Mutations in a minibinder against a bacterial DUF5655 domain-containing protein

The starting design is a helical minibinder of 64 residues, modelled with its second and fourth helices against the strands and adjoining loops of its target, a bacterial DUF5655 domain-containing protein. All structures and outcomes here are computed, and none has been confirmed by experiment.

Target sequence: MKRDRLPPLWSCPKCGAKFVSANMWHSCGRYRLEDLFATSEPHVFKMFQKFKRMVESCGPVTMIPQKTRVVFMVRMRFAGATVRKTNLRVGLILERKLPDDPRIEKIDTFSPHSHGHYFRIDRANQLDKTMLGWIREAHDSGTQKHFERRGNAVRREKPGIRR

Starting binder: QNEKFFKKFLKTKSGKSTMSFVKSMFDDDEVKQIEEKMKKAKNKKDIEMVLMASMAGDENFTLN

In silico complex, binder last:
């Protein structure tokens, strides 16, 4: 399935975060990124900065700081990092189950095509080229717009706008 | 009554994994809202729809 181009982004008037649709669920500035690392060892923040750069290298993303973690989304949430005292727990949502890798703590399957992977990252060099490839897969999945559901809300996609 | 499937689902390994994941990706207030929506689920497909809508940030989605 091909991914469509992103529509013009809506900026939250309260916090400035940008989303593909108005009034998206988010923390709305409740948590500052720096506060998440206040009790962590300094290398945890440096690992997060590397992870964030890798995520951002894949294309447009919105970062949502929460109480103990940071979540990344495009059209959908696709990645995150939980902050621990001495390490980082990286989460990636992929459309396939990865084979065994010593960094993987857990894999949760939600549907045949949606699997949450949790990685324990103790050192920056564990965020390597292989991990970047997986981050790109997750980012691509997060740009998909095939969610059209029956219910009280109908998510409408803008037609392809001129170039 | 209206929570019968959801209560049974939560006892399964799949249900526990799903809620652990939800709690790992959403703030407490959002988790509560997601749980309220999932309580209306009649099957696992309904759970998956609520989860996908939540991952897309669609707070207005509800099961009927």
């Amino acid at each position: 399935m091909k991914r469509d181009r992103l529509p013009p982004l809506w900026s939250c008037p309260k916090c400035g975060a940008k989303f593909v649709s108005a009034n998206m669920w988010h923390s709305c500035g409740r948590y500052r990124l720096e506060d998440l690392f206040a009790t962590s060892e300094p290398h945890v923040f440096k690992m997060f900065q590397k992870f964030k750069r890798m995520v951002e290298s894949c294309g447009p993303v919105t970062m949502i700081p929460q109480k103990t973690r940071v979540v990344f989304m495009v059209r959908m949430r696709f990645a995150g990092a939980t902050v621990r005292k001495t390490n980082l727990r990286v989460g990636l949502i992929l459309e396939r189950k990865l084979p065994d890798d010593p960094r993987i703590e857990k894999i949760d399957t939600f549907s045949p095509h949606s699997h949450g992977h949790y990685f324990r990252i103790d050192r920056a060099n564990q965020l390597d080229k292989t991990m970047l490839g997986w981050i790109r897969e997750a980012h691509d999945s997060g740009t998909q717009k095939h969610f059209e559901r029956r219910g009280n809300a109908v998510r409408r996609e803008k037609p392809g706008i001129r170039r | 009554q209206n929570e019968k499937f959801f209560k049974k689902f939560l006892k399964t390994k799949s249900g526990k994994s799903t809620m652990s994941f939800v709690k790992s990706m959403f703030d407490d207030d959002e988790v509560k809202q997601i749980e309220e929506k999932m309580k209306k689920a009649k099957n696992k497909k309904d759970i998956e729809m609520v989860l996908m809508a939540s991952m897309a940030g669609d707070e207005n989605f509800t099961l009927n």

In binder helix 2, S17, S20 and S24 hydrogen-bond to target D108, K106 and Y118, respectively, while binder F21 rests against target I93 and F110. The backbone at the end of this helix bonds to target Q66, R69 and R77. Helix 3 leans on target W25, and its E30 forms a salt bridge with target R77. Helix 4 covers target M76, F110 and F147. Each variant is made from, and compared with, the best design so far, called the incumbent.

S17V + G57W ranks worse than the starting design and is dropped. Valine in helix 2 cannot keep the serine's hydrogen bond to target D108. The tryptophan replaces a loop glycine that hardly met the target, and presses against target F19, M24, I64, M73 and R77 as the binder shifts. Either the lost bond or the added bulk could be responsible.

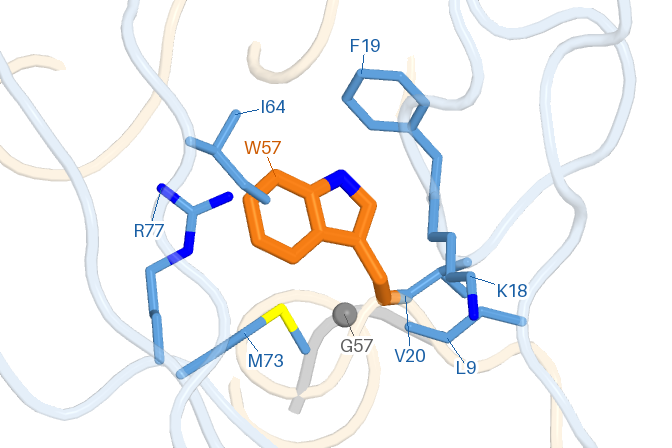
G57W near target F19, I64, M73 and R77, with the old binder laid onto the new pose, the old side chain in gray, the new one in orange and target residues in blue. Only one of the repeated predictions is pictured each time, with dashes for its possible hydrogen bonds; the text counts only contacts that most of the models share.

D27E + M52K comes out far ahead in the prediction and becomes the incumbent. In the loop after helix 2, binder D27 bonded to target S27. With the binder repositioned, the longer glutamate hydrogen-bonds to target K67 and T68 and forms a salt bridge with target R69. In helix 4, lysine keeps the methionine's contact with target M76 but loses target F147. Binder S17 now bonds to the backbone of target T109, and binder T18 meets target F110. The glutamate's reach is a plausible cause, although the two mutations are not tested separately.

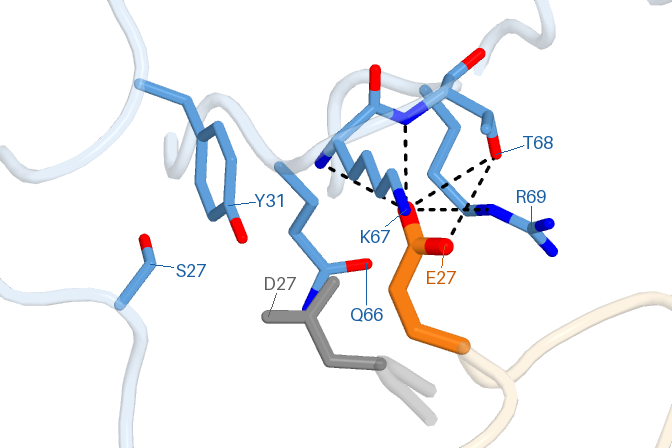
D27E with target S27, Y31, Q66, K67, T68 and R69.

E59M is predicted to be deleterious and is not kept. Both side chains at this binder loop position lie against target W25, but the pose shifts, and binder S17 and F21 lose their bonds to target T109 and D108. The acidic group may help position the loop, though the local contacts do not show how.

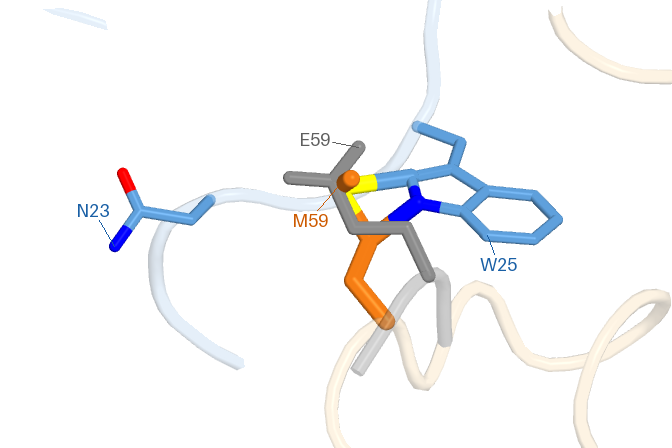
E59M beside target N23 and W25.

S54A is predicted to be neutral, so the incumbent stands. This helix 4 position only grazes target R77 with either residue, which suggests that the hydroxyl contributes little.

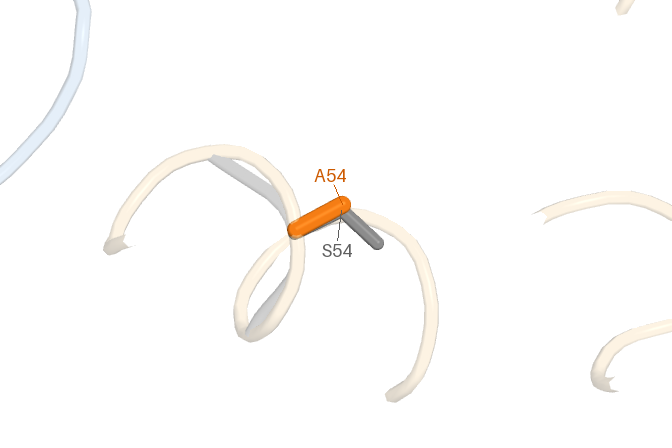
S54A, with no target residue near enough to be drawn.

T18I underperforms in silico and is set aside. Isoleucine in helix 2 meets target F110 just as threonine did, but the binder moves, and its S17, S20 and F21 lose hydrogen bonds along the target's D108–T109 stretch. A more hydrophobic residue beside the aromatic ring apparently does not compensate for the changed seating of the helix.

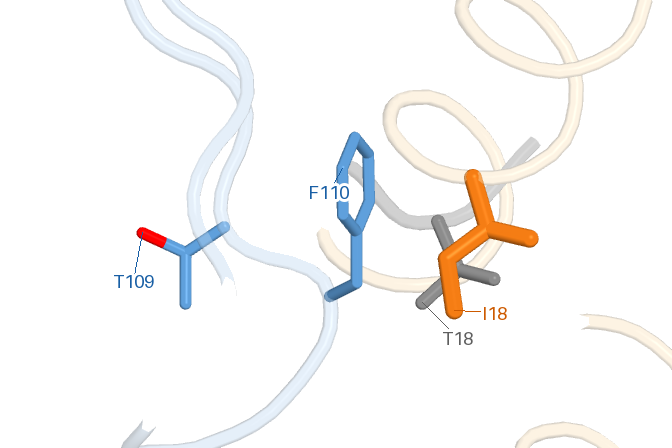
T18I next to target T109 and F110.

A56L is computed to be unfavorable, and alanine stays. The small helix 4 residue only skimmed the target, whereas leucine settles against target R75, M76 and F147. Meanwhile binder helix 2 loses its contact with target F110 and bonds to target D108 and T109. Filling space under one helix may come at the other's expense.

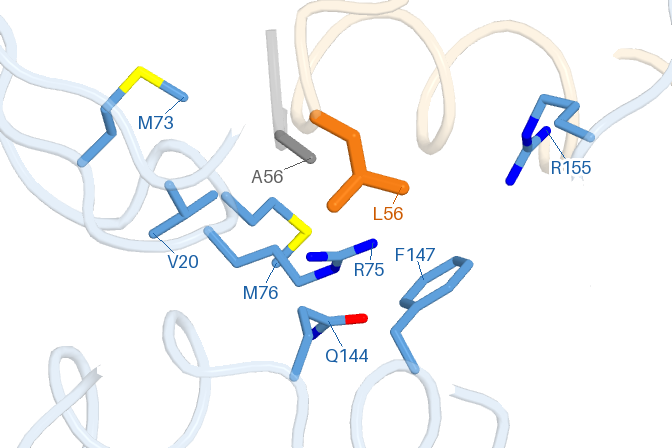
A56L among target M73, R75, M76 and F147.

D29P ranks far worse and is rejected. Proline in helix 3 makes fuller contact with target W25 than aspartate did, but the pose shifts and binder S17 and F21 again lose their bonds to the target strand. Proline restricts the backbone and lacks an amide hydrogen, so it may distort the junction with the preceding interface loop.

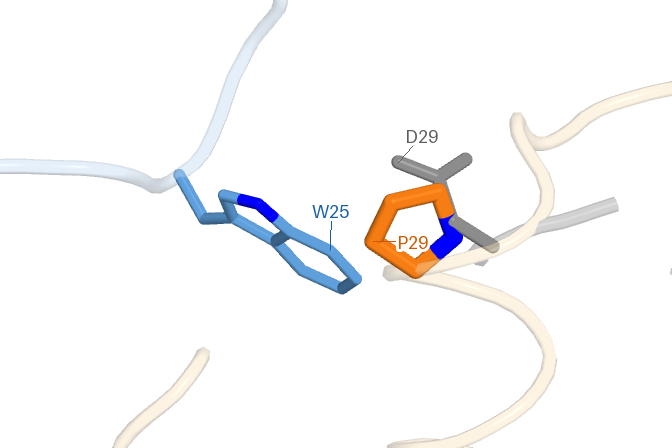
D29P beside target W25.

E30L + D58R falls far behind in the prediction and is discarded. In the incumbent, E30 of helix 3 hydrogen-bonds to target Q66 and pairs with target R77, while loop residue D58 lies against target M24. The variant cannot be placed reliably on the target, so its contacts are unknown. Removing acidic groups and adding an arginine may suit this arginine-rich surface poorly, but neither mutation can be singled out.

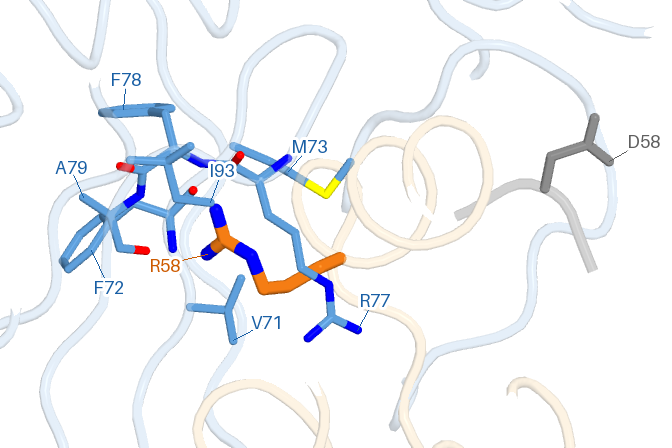
D58R, with the variant laid onto the earlier design's pose, near target V71, M73, R77, F78 and I93.

M25F ranks about level with the incumbent and is not adopted. At the end of binder helix 2, methionine lay against target R77 and I93. Phenylalanine reaches a largely hydrophobic patch formed by target V71, A79, I93 and Y118, but the binder shifts and loses bonds to target D108 and T109. The gains and losses may cancel.

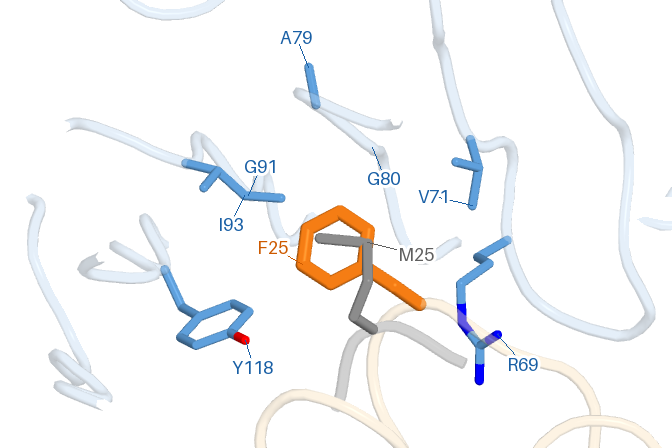
M25F among target V71, A79, G80, I93 and Y118.

L51V is predicted to be beneficial and is carried forward. The smaller helix 4 side chain still contacts target F110. Binder E48 now meets that ring too, while binder M55 leaves it, and binder S24 gains bonds to target R89 and D108. Valine may let its neighbors settle more favorably, although other bonds are lost and the contacts give no single explanation.

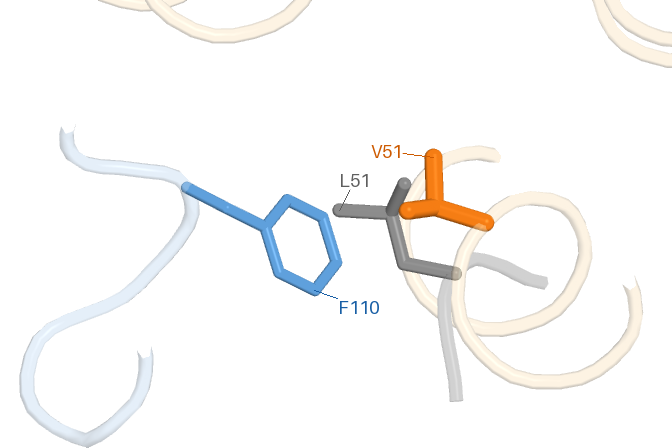
L51V next to target F110.

M25W outperforms the incumbent in silico and is retained. Where methionine lay against target R77 and I93, the indole spreads across target V71, F78, A79, G80, G91, I93 and Y118, and the residue hydrogen-bonds to that tyrosine. Binder S20 and F21 also regain bonds to target K106 and D108. The target's glycines and alanine probably leave room for a broad ring. Tryptophan's greater area and hydrogen-bonding ability may explain why it differs from phenylalanine, though that variant lacked L51V.

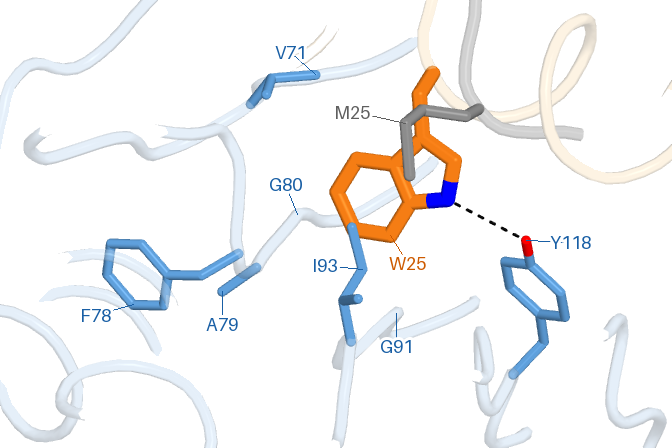
M25W among target V71, F78, A79, G80, G91, I93 and Y118.

N64Q leaves the ranking essentially unchanged and is not kept. The binder's terminal residue trades a glancing approach to target N152, A153 and V154 for an equally faint one to target E157, consistent with a peripheral role.

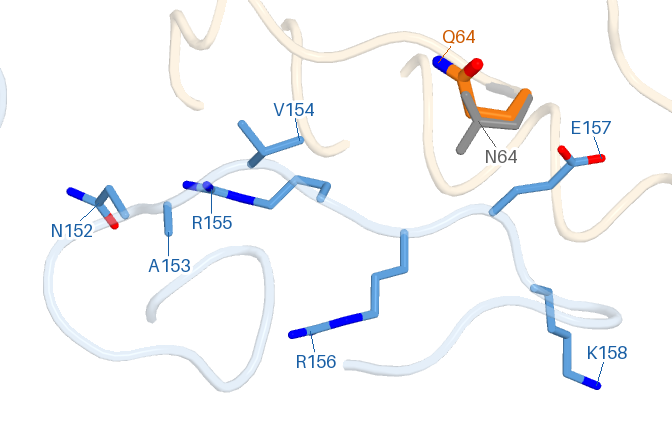
N64Q alongside target residues N152 through K158.

F26Y + D58Y is computed to be strongly unfavorable, and the incumbent remains. Both positions lie in binder loops. Binder Y26 preserves the contact with target R77 and the backbone bond to target R69, and also reaches target W25. Binder Y58 gives up the hydrogen bond that aspartate makes to target H146 in the incumbent, and only brushes target M76. The pose shifts, with losses at target D108 and F110. The missing aspartate bond is a plausible cause, but the added hydroxyl at binder position 26 could also matter.

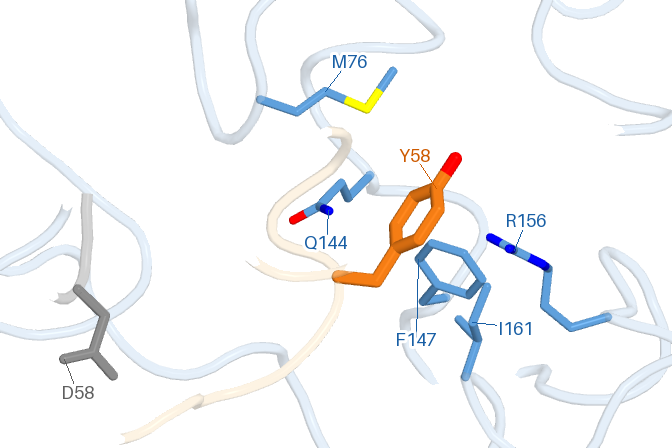
D58Y, with the old binder laid onto the new pose, near target M76, Q144 and F147.

F26V + E27Y comes out behind in the prediction and is dropped. In the loop after helix 2, valine keeps the backbone bond to target R69 but loses the ring's contact with target R77. Tyrosine gives up the glutamate's hold on target Y31 and the K67 backbone, lying instead against target W25, H26, I64 and Q66. Either the lost aromatic contact with arginine or the redirected side chain could account for the result.

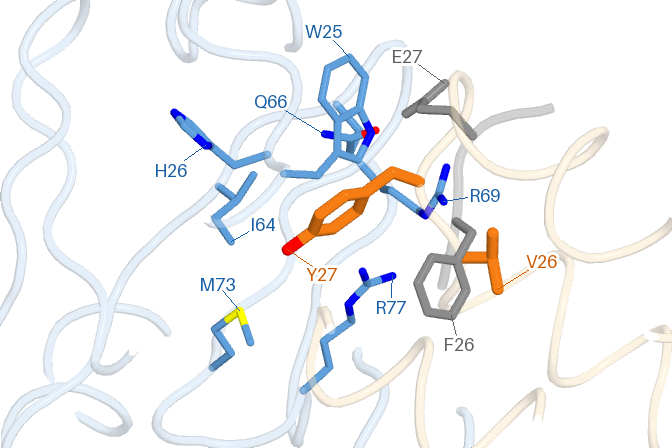
F26V + E27Y with target W25, H26, I64, Q66, R69 and R77.

D46Q + K52R is neutral in the prediction, and neither helix 4 mutation is kept. Glutamine loses the aspartate's hydrogen bond to target N152 and finds no lasting partner. Arginine retains the lysine's contacts with target M76 and H146 and extends to target F110. The effects may be small, or they may offset each other.

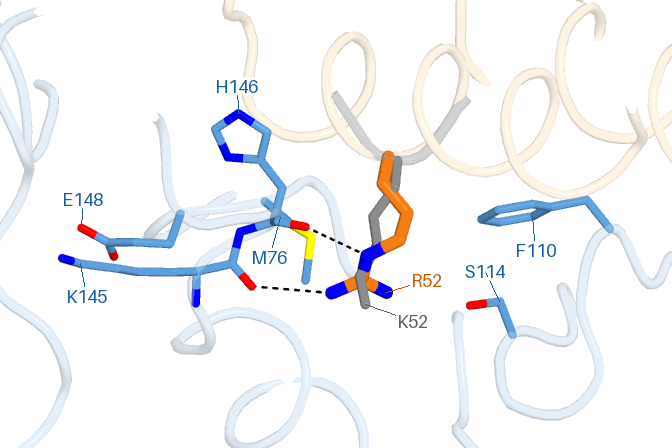
K52R near target M76, F110 and H146.

E59D makes no clear difference in silico, so glutamate stays. The shorter loop side chain largely withdraws from target W25. Since methionine kept that contact in an earlier incumbent and still ranked worse, charge or polarity may matter more here than contact with the ring.

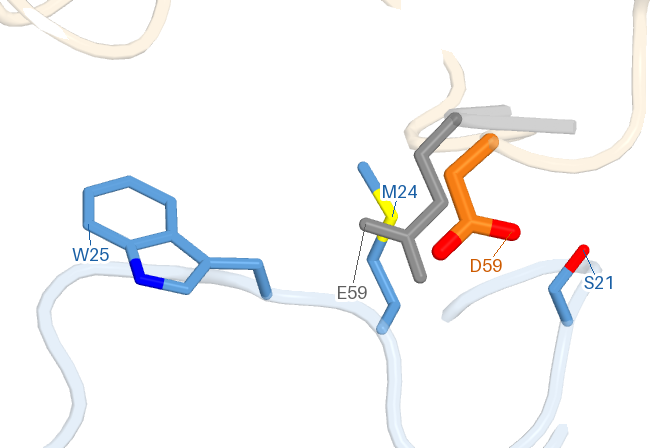
E59D with target S21, M24 and W25.

K23A + E27M ranks about the same as the incumbent, which is retained. Binder position 23, in helix 2, bonds to target R69 through its backbone, as alanine can equally do. Methionine in the binder loop loses the glutamate's bond to the target K67 backbone but lies along target Y31, Q66 and K67. This suggests that a long, flexible side chain can serve at binder position 27 without a negative charge, at least when the nearby lysine is also removed.

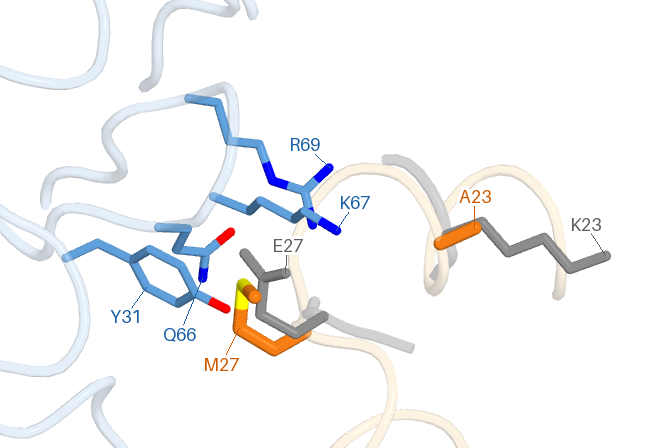
K23A + E27M with target Y31, Q66, K67 and R69.

T18Q + W25Y is predicted to be strongly deleterious and is rejected. Within helix 2, glutamine maintains contact with target F110 and adds a bond to its backbone. Tyrosine still meets target I93 and Y118, but loses the tryptophan's hydrogen bond to the latter and its coverage of target V71, F78, A79, G80 and G91. Uncovering this patch is the likelier cause, although T18I showed that binder position 18 is sensitive too.

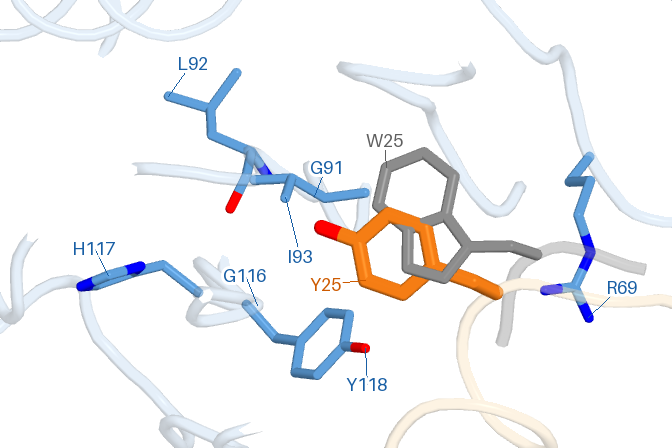
W25Y among target R69, G91, I93, G116 and Y118.

The best design overall carries M25W + D27E + L51V + M52K. It ranks far better than the starting design, and its interface is predicted with confidence.

Final binder: QNEKFFKKFLKTKSGKSTMSFVKSWFEDDEVKQIEEKMKKAKNKKDIEMVVKASMAGDENFTLN

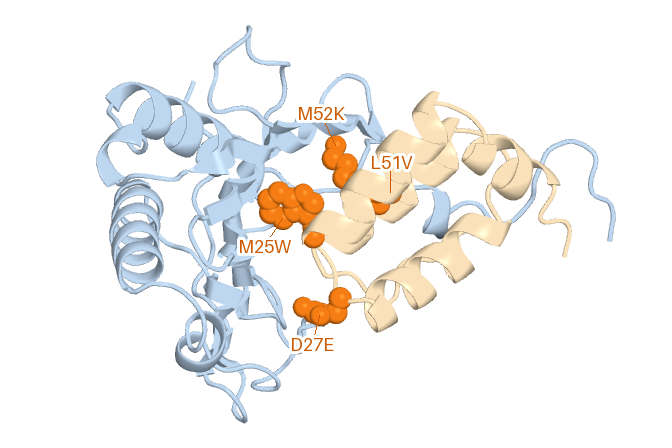
The whole final complex, with the target in pale blue, the binder in pale orange and the side chains that differ from the start as orange spheres.

Against this target, the predictions favor an interface built around binder helix 2 and the loop that follows it. Tryptophan is the preferred residue tried at binder position 25, covering the target's strand surface around V71, A79, I93 and Y118. Binder F21 and T18 cover target F110, while small polar residues at binder positions 17 and 20 bond along target K106 to T109. In the binder loop, the favored designs keep F26 against target R77 and a long, flexible side chain, glutamate or methionine, at position 27. In helix 4, valine is preferred to leucine at position 51, lysine or arginine appears acceptable at 52, and M55 makes a backbone bond to target R77.

The predictions also favor keeping acidic residues at binder positions 30, 58 and 59, although the evidence for the first two comes only from paired mutations. They disfavor proline at binder position 29, isoleucine at 18, leucine at 56 and methionine at 59, as well as the combinations that put bulky residues at 57 or 58 or tyrosine at 25, 26 or 27. Added bulk is computed to help on the target's hydrophobic strand patch, while elsewhere it often unsettles helix 2 even as it makes new contacts.